# Editing a nanobody against a DUF7793 protein

The starting design is a nanobody (VHH) of 121 residues with no reliably predicted position on its target, a DUF7793 domain-containing protein from Bacteroidota. Nobody has measured binding here: every structure and outcome comes from a structure prediction model.

Target sequence: MSLIYRGKYSDFWVSDGILYFEYHPIPLVDLKIAKAIVGERLDFQEGRSFPILCKTRGIHDANKAARDYLATQGSYLATAVAVLEERLVAQHMLKLYLKANQPLIPTEVFTEEYYALQFLKPFIKP

Starting nanobody: QVQLVESGGALVQPGGSLRLSCAASGFTFSRFTTRWYRQAPGKEREWVAGIGRIIGVTSYEDSVEGRFTISRDDARNTVYLQMNSLKPEDTAVYYCAAIRYSWSEPPLEYWGQGTQVTVSS

Predicted starting complex, target first:
């Protein structure tokens, strides 16, 4: 049975050594929302790093301040990030963003959860 | 024994201010995310404001942003909700909750009994 933390803006839980992160429906993610989300995730992790599967379907839009914050502080305590994004335009924007802002940790965008999980598998600690 | 006790609820006029307090005994707020909720008559309980435990990031429901401020006093083991520019729509019973989720342990949730805030002329 999976224990799910239900935050104001997102749900997250750990299953099989992977931290799952799922945004609620949010019309616009601004800096305050991004800080709240990251703060709750870091509180939940209690200093333990995980590979993260990030489900972005709930995000309608995110401003530059929020995107920059998520790209920097949002990767804190992450060993790798798989972004699961099925919407074609959003996926292209994320890929362009990653090319321009080459993250220090392994980060990739996927349309199917199976492949996202295969990418994360080598980063799971025993 | 674990207990959360809210206080500070009162009748105020529109435009007025109130400060709600939530005092904890039997545990420390610094290990919990703290949230304020409210429930108006005939409506579901809704989240109002929150403050994280480690970093202390504050967050607010859109309708109260800029008017309400959540803060935590670890020395007094108390969380506050400062409510300014109150409106009739803010009328509700306000509840304090202490919530701890961890990757390694089942969640803990503690709730107070609520305090009534009434905004009426």
């Amino acid at each position: 049975m999976s224990l799910i933390y239900r935050g104001k803006y997102s749900d997250f839980w750990v299953s099989d050594g992977i931290l799952y992160f799922e945004y609620h429906p949010i019309p616009l993610v601004d800096l305050k929302i991004a800080k709240a989300i990251v703060g709750e995730r870091l509180d939940f992790q209690e200093g333990r790093s995980f590979p993260i599967l990030c489900k972005t379907r709930g995000i309608h839009d995110a401003n530059k301040a929020a995107r920059d914050y998520l790209a920097t502080q949002g990767s804190y305590l992450a060993t790798a990030v798989a972004v699961l994004e099925e919407r074609l335009v959003a996926q292209h924007m994320l890929k362009l963003y990653l090319k321009a802002n080459q993250p220090l940790i392994p980060t990739e965008v996927f349309t199917e959860e199976y492949y996202a999980l295969q990418f994360l598998k080598p980063f799971i600690k025993p | 024994q674990v207990q959360l006790v809210e206080s500070g609820g009162a009748l105020v006029q529109p435009g007025g201010s109130l400060r709600l307090s939530c005092a904890a005994s039997g545990f420390t707020f610094s290990r919990f995310t703290t949230r304020w909720y409210r429930q108006a008559p005939g409506k579901e309980r809704e989240w109002v404001a929150g403050i994280g435990r480690i970093i202390g990031v504050t967050s607010y429901e859109d309708s109260v942003e800029g008017r309400f401020t959540i803060s935590r006093d670890d020395a007094r083991n108390t969380v506050y909700l400062q409510m300014n520019s109150l409106k009739p729509e803010d009328t509700a019973v306000y509840y304090c909750a202490a919530i701890r989720y961890s990757w390694s342990e089942p969640p803990l949730e503690y709730w107070g009994q609520g305090t009534q805030v009434t905004v009426s002329s």

Residues are numbered sequentially along each chain, not by an antibody scheme. Each mutant is made from, and compared with, the current lead, meaning the best design so far.

## The binding loops

The first mutant, Phe29Val/Phe32Tyr, shrinks one aromatic side chain in the binder's CDR1 loop and adds a hydroxyl to another. Neither phenylalanine has an identifiable target partner. My guess from the prediction is that the pair leaves binding about unchanged. The nanobody still has no settled position, and the starting design remains the current lead.

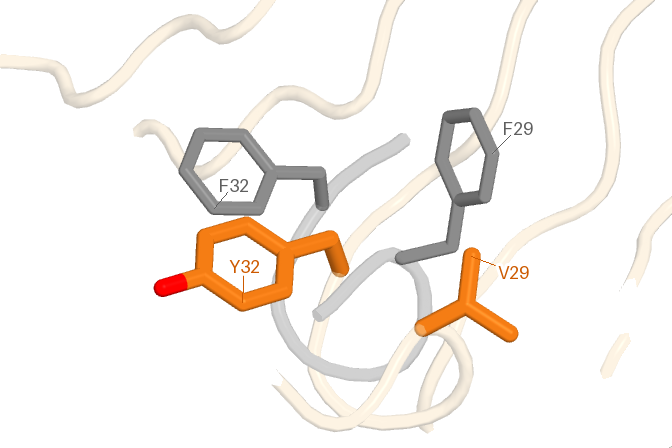
Phe29Val/Phe32Tyr, with old side chains gray and new ones orange; target residues, blue in close-ups, are too distant to appear here. Here and below, any dashes link polar atoms that lie close in one sampled model; the text counts only contacts that most of the models share.

Thr33Phe/Arg35Trp replaces two polar CDR1 residues, also without assignable contacts, with large aromatics. If it is engineered into this binder, the target is predicted to find it a looser partner. The placement stays uncertain, so no contact explains the decline.

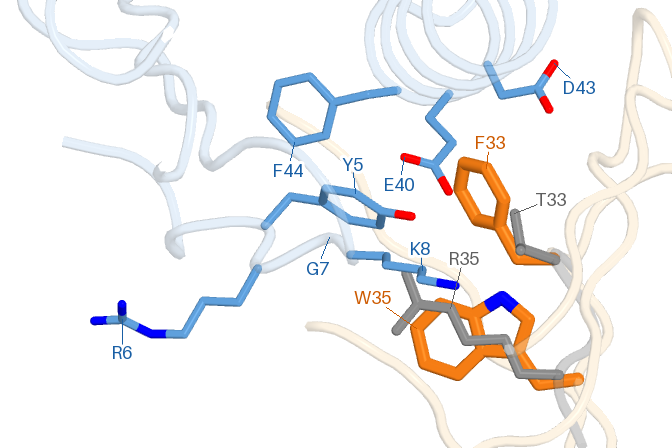
Thr33Phe/Arg35Trp, with target residues including Tyr5, Glu40 and Asp43.

Arg35Gln/Trp103Met removes a charge from CDR1 and an aromatic side chain from CDR3, neither with a known partner. Where these edits are made, predicted affinity slips. There is again no dependable complex to inspect, and either edit could be responsible.

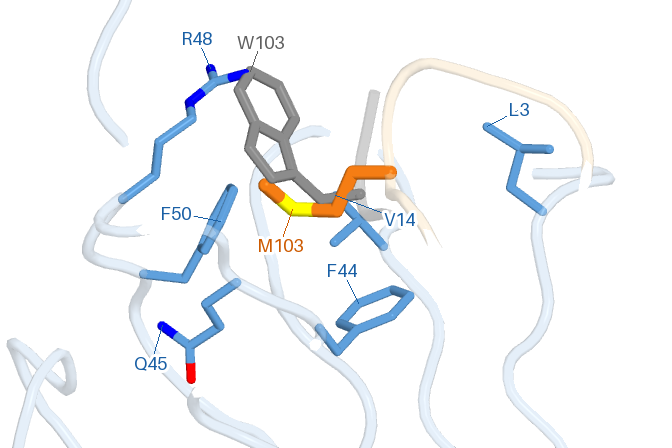
Trp103Met, with target residues including Phe44, Gln45, Arg48 and Phe50.

Val57Tyr/Glu105Ser enlarges a CDR2 side chain and removes an acid from CDR3; the old contacts are unknown. After these edits, predicted affinity is higher, and the mutant becomes the current lead. The nanobody now takes up a defined position. Its Tyr57 lies against Lys35, Ala36 and Gly39 of a target helix, while the backbone of its Ser105 hydrogen-bonds to target Tyr5. Small helix residues plausibly leave room for a ring, and shedding an acid may ease the approach to an acidic surface, but the contributions cannot be separated.

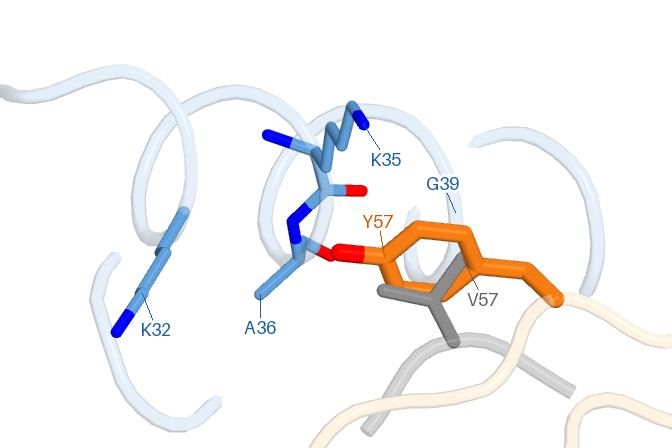
Val57Tyr beside target Lys32, Lys35, Ala36 and Gly39.

## Along the target helix, from Glu40 onward

Ile55Arg/Trp103Asn changes two differently placed residues. Ile55 has no consistent contact, whereas Trp103 nestles among target Phe44, Gln45, Arg48 and Phe50 and hydrogen-bonds to the backbones of Phe44 and Gln45. My guess, following the model, is that the pair weakens binding greatly. The defined placement disappears. Asparagine probably cannot replace tryptophan's broad packing surface, although the new arginine may also be costly.

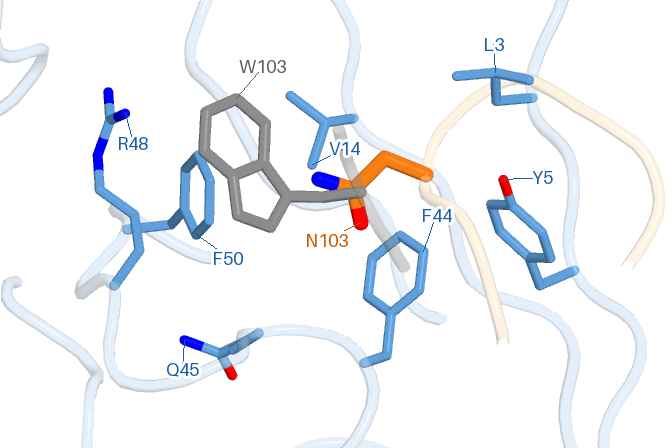
Trp103Asn, laid onto the earlier design's pose, near target Phe44, Gln45, Arg48 and Phe50.

Arg35Gly removes the binder side chain that forms a salt bridge with target Glu40. If this edit is introduced, the target is expected to find the nanobody a looser partner. The model can no longer place it with confidence. This single edit suggests that arginine's long, positive side chain matters here, though glycine may also loosen the local backbone.

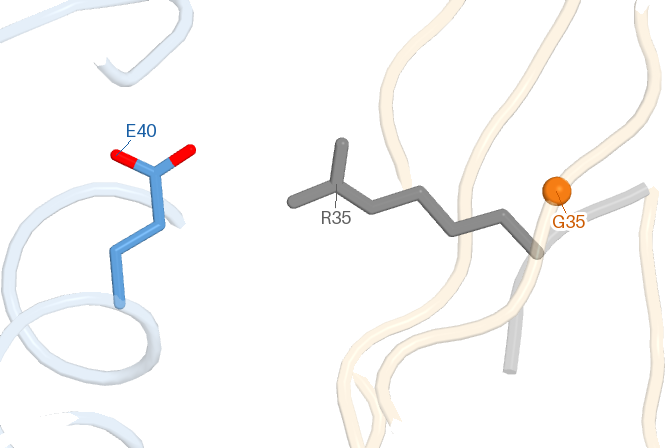
Arg35Gly opposite target Glu40.

Arg53Lys alters a CDR2 residue that hydrogen-bonds with target Asp43, forms a salt bridge with Glu46 and rests against both. Taken alone, this mutant is predicted to bind about as tightly as the current lead, and it is not kept. Lysine preserves the hydrogen bonds and salt bridge, although neither it nor binder Ser102 now packs against Glu46. Charge and backbone bonding appear to matter more than arginine's exact shape.

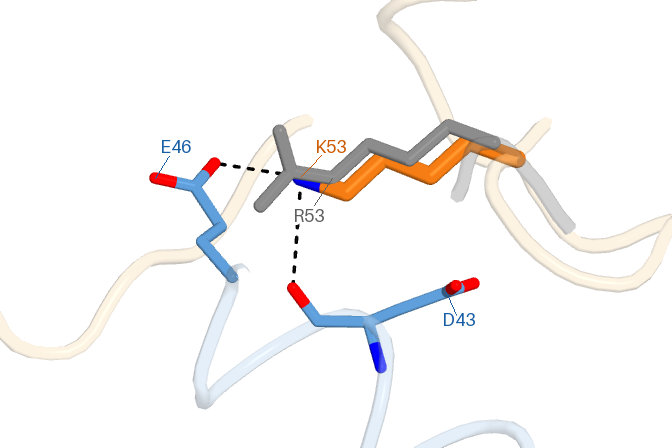
Arg53Lys beside target Asp43 and Glu46.

## CDR3 between target Tyr5 and Glu46

Tyr101Phe takes the hydroxyl off a binder ring that touches only target Tyr5. After this edit, computed affinity is higher, and Phe101 joins Tyr57 and Ser105 in the current lead. The ring now contacts target Leu3, Ile4 and Phe44 as well as Tyr5, while binder Tyr57 loses touch with target Lys35. Burying a hydroxyl without a partner is costly, so its removal probably lets the ring settle into this hydrophobic patch.

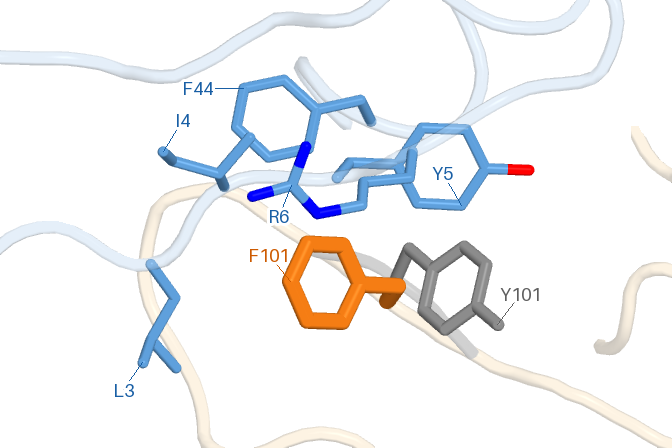
Tyr101Phe among target Leu3, Ile4, Tyr5, Arg6 and Phe44.

Arg100His/Phe101Tyr returns that hydroxyl and replaces an arginine that forms a salt bridge with target Glu46. Where both edits are made, predicted affinity is roughly preserved, and the current lead stays. Tyr101 again reaches only target Tyr5, but binder His100 and Ser102 both hydrogen-bond to Glu46. Those bonds may offset the lost packing: an unchanged outcome can conceal opposing effects.

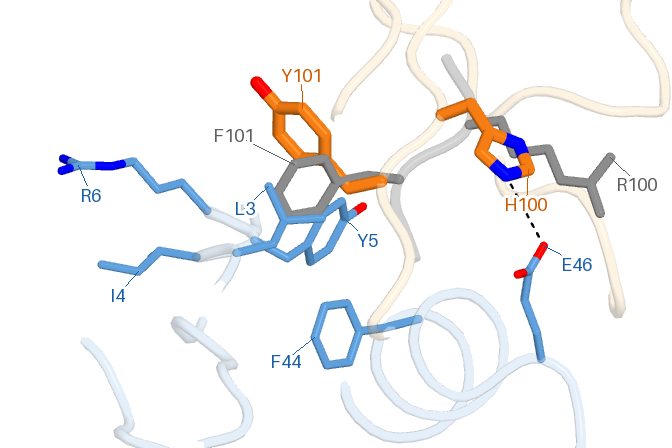
Arg100His/Phe101Tyr, with target residues including Leu3, Tyr5, Phe44 and Glu46.

Arg100Ser/Ser102Pro changes two neighbors of target Glu46, the arginine that pairs with its charge and the serine that leans on it. My guess from the computation is that binding weakens sharply. No trustworthy pose remains. Serine may be too short to reach Glu46 as arginine and histidine do, and proline may distort CDR3 by restricting its backbone.

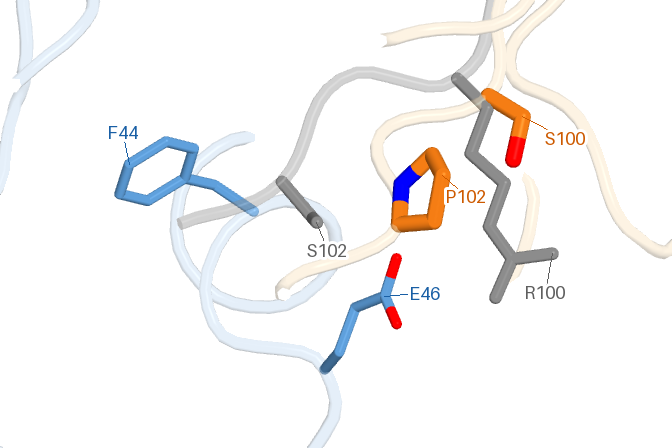
Arg100Ser/Ser102Pro, laid onto the earlier design's pose, beside target Phe44 and Glu46.

## The helix face around target Asp43 and the adjoining patch

In Thr33His/Ile55Leu, the outgoing threonine hydrogen-bonds to target Asp43, and the isoleucine, in the current lead, touches Gly39. If the pair is engineered in, the target is predicted to find a much looser partner. The nanobody loses its clear placement. Histidine may crowd the site, or leucine's different branching may fit the helix poorly; neither explanation is isolated.

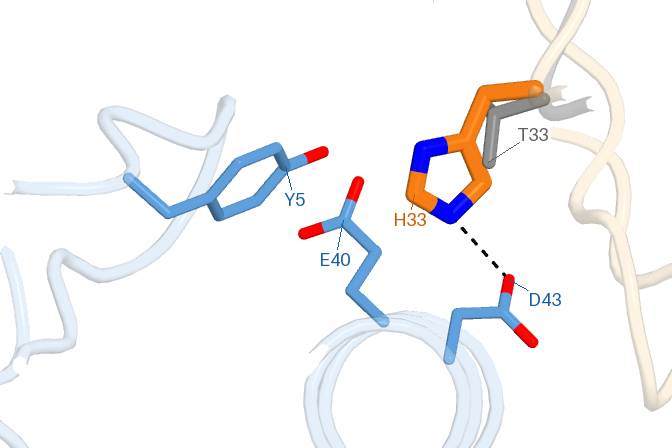
Thr33His near target Tyr5, Glu40 and Asp43.

Tyr57Val/Phe101Arg replaces two binder rings. Tyr57 covers target Ala36, Gly39 and Glu40 and hydrogen-bonds to Asp43, while Phe101 occupies the hydrophobic patch. By the prediction, this mutant may well bind less tightly than the current lead. Its position becomes uncertain. Valine presumably covers less of the helix, and arginine brings a charge to a largely nonpolar surface.

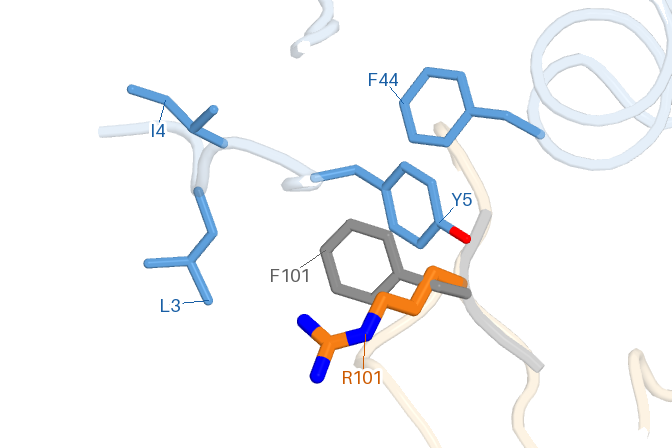
Phe101Arg among target Leu3, Ile4, Tyr5 and Phe44.

Tyr57Ile/Phe101Arg replaces the same rings on the helix and patch, this time with isoleucine at position 57. After these edits, modelled affinity is far lower, again without a reliable pose. A larger aliphatic side chain thus fails to rescue the Arg101 design, though the contacts do not explain why it fares worse than valine.

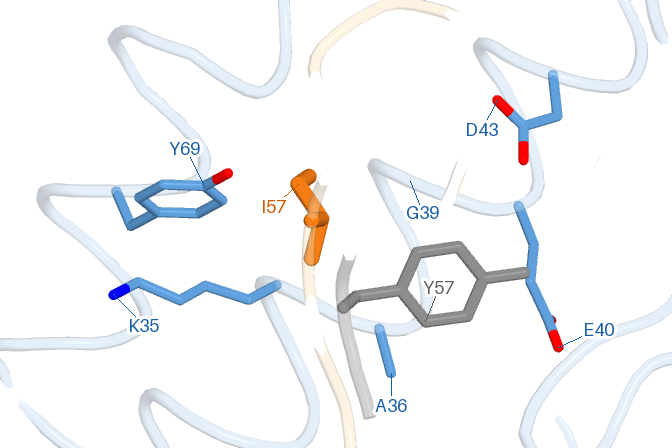
Tyr57Ile, with target residues including Ala36, Gly39, Glu40 and Asp43.

Phe29Val/Thr33Glu trims a phenylalanine with no lasting target contact and puts an acid in place of the threonine bonded to target Asp43. Where these edits are made, predicted affinity climbs steeply, and both enter the current lead. Val29 also lacks a steady contact, while Glu33 hydrogen-bonds to target Tyr5 despite lying near the like charge of Glu40. Elsewhere, binder Arg35 gains a hydrogen bond to the backbone of target Arg6, binder Trp47 meets target Gly7, and binder Ile55 reaches target Leu42. A small reseating of the interface may outweigh the repulsion. Glu33 is the tempting explanation, but Val29 could contribute by reshaping CDR1.

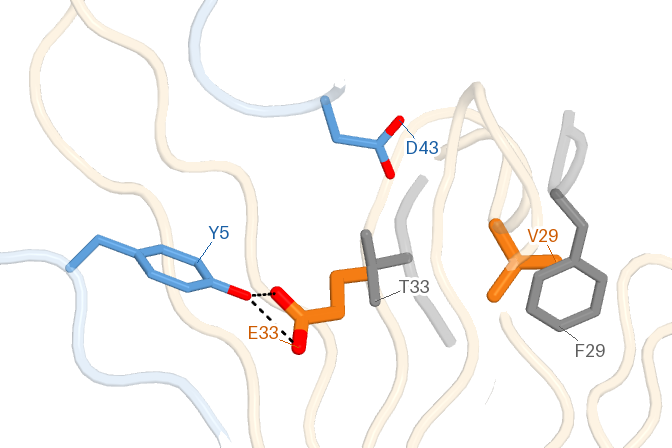
Phe29Val/Thr33Glu, with target Tyr5 and Asp43.

Arg53Lys/Phe101His changes the arginine at target Asp43 and Glu46 together with the ring in the hydrophobic patch. Taken as a pair, the edits are predicted to give far weaker binding than the current lead. Lys53 keeps the hydrogen bonds and salt bridge, but His101 touches only target Tyr5. Binder Trp47 and Ser59 lose target Gly7 and Lys8 respectively, and binder Ser102 trades packing against Glu46 for a hydrogen bond. Since Arg53Lys alone is tolerated in an earlier lead, the smaller, more polar histidine is the likelier cause.

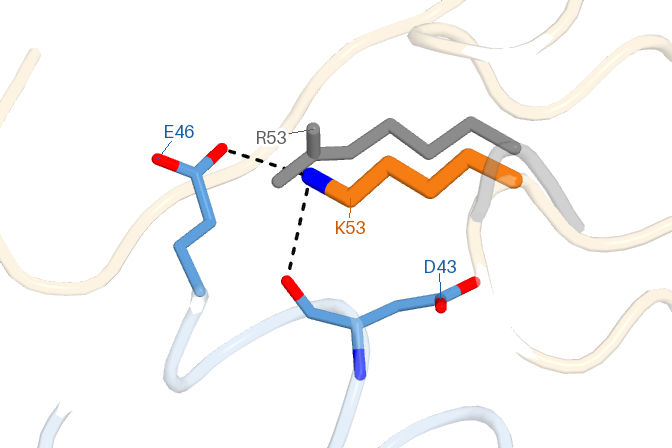
Arg53Lys, shown with target Asp43 and Glu46.

Gly52Gln/Tyr57Phe adds a side chain where the binder just grazes target Asp43, and removes the hydroxyl from the ring lying over Ala36, Gly39, Glu40 and Asp43. My guess, based on the model, is that binding weakens greatly. Gln52 hydrogen-bonds to the backbone of target Ala36 and presses on Glu40, while Phe57 retains only Ala36. Binder Arg53 exchanges its hydrogen bonds with Asp43 for a salt bridge, binder Pro107 reaches target Leu3, and binder Trp47 leaves target Gly7. Glutamine may wedge CDR2 out of register, although the missing hydroxyl could matter too.

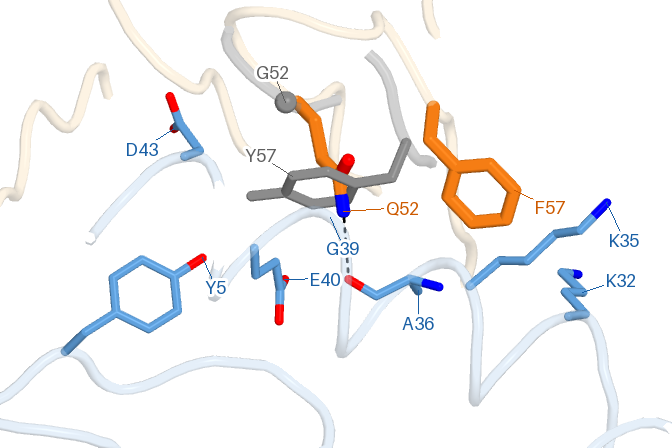
Gly52Gln/Tyr57Phe, with target residues including Ala36, Gly39, Glu40 and Asp43.

## The whole interface

The best design overall carries Phe29Val/Thr33Glu/Val57Tyr/Tyr101Phe/Glu105Ser. It is predicted to bind far better than the start, with moderate confidence in the modelled interface.

Final nanobody: QVQLVESGGALVQPGGSLRLSCAASGFTVSRFETRWYRQAPGKEREWVAGIGRIIGYTSYEDSVEGRFTISRDDARNTVYLQMNSLKPEDTAVYYCAAIRFSWSSPPLEYWGQGTQVTVSS

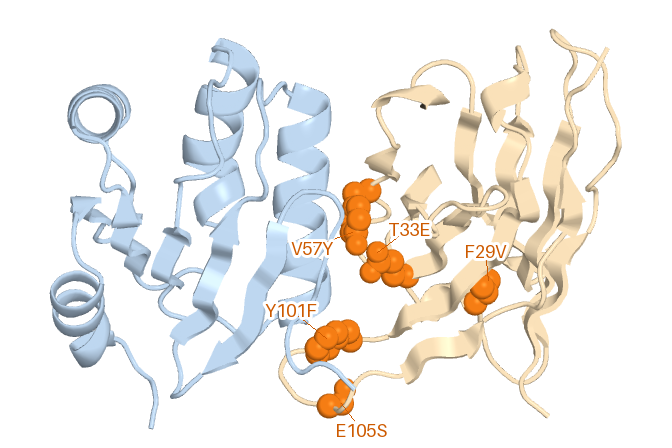
The final complex, with the target pale blue, the binder pale orange and side chains that differ from the start as orange spheres.

The predictions favor a binder with aromatic anchors: Trp103 against target Phe44, Gln45, Arg48 and Phe50; a nonpolar Phe101 against Leu3, Ile4, Tyr5 and Phe44; and Tyr57 over the small helix residues Ala36 and Gly39.

Around these, they favor specific polar partners. The backbone of binder residues 53 to 55 holds target Asp43, and arginine or lysine at 53 pairs with target Glu46. In CDR1, the preferred design keeps Arg35, now bonded to the backbone of target Arg6, and has Glu33 bonded to target Tyr5, tested only alongside Val29. Framework Glu61 and Glu65 pair with target Lys8 and Lys32, though no edit probes their importance.

The clearest thing to avoid is stripping away the Arg35 side chain. Combined edits also argue against arginine or histidine at 101, smaller nonaromatic residues at 103, aliphatic residues at 57, rings at 33, added bulk at 52 and proline at 102.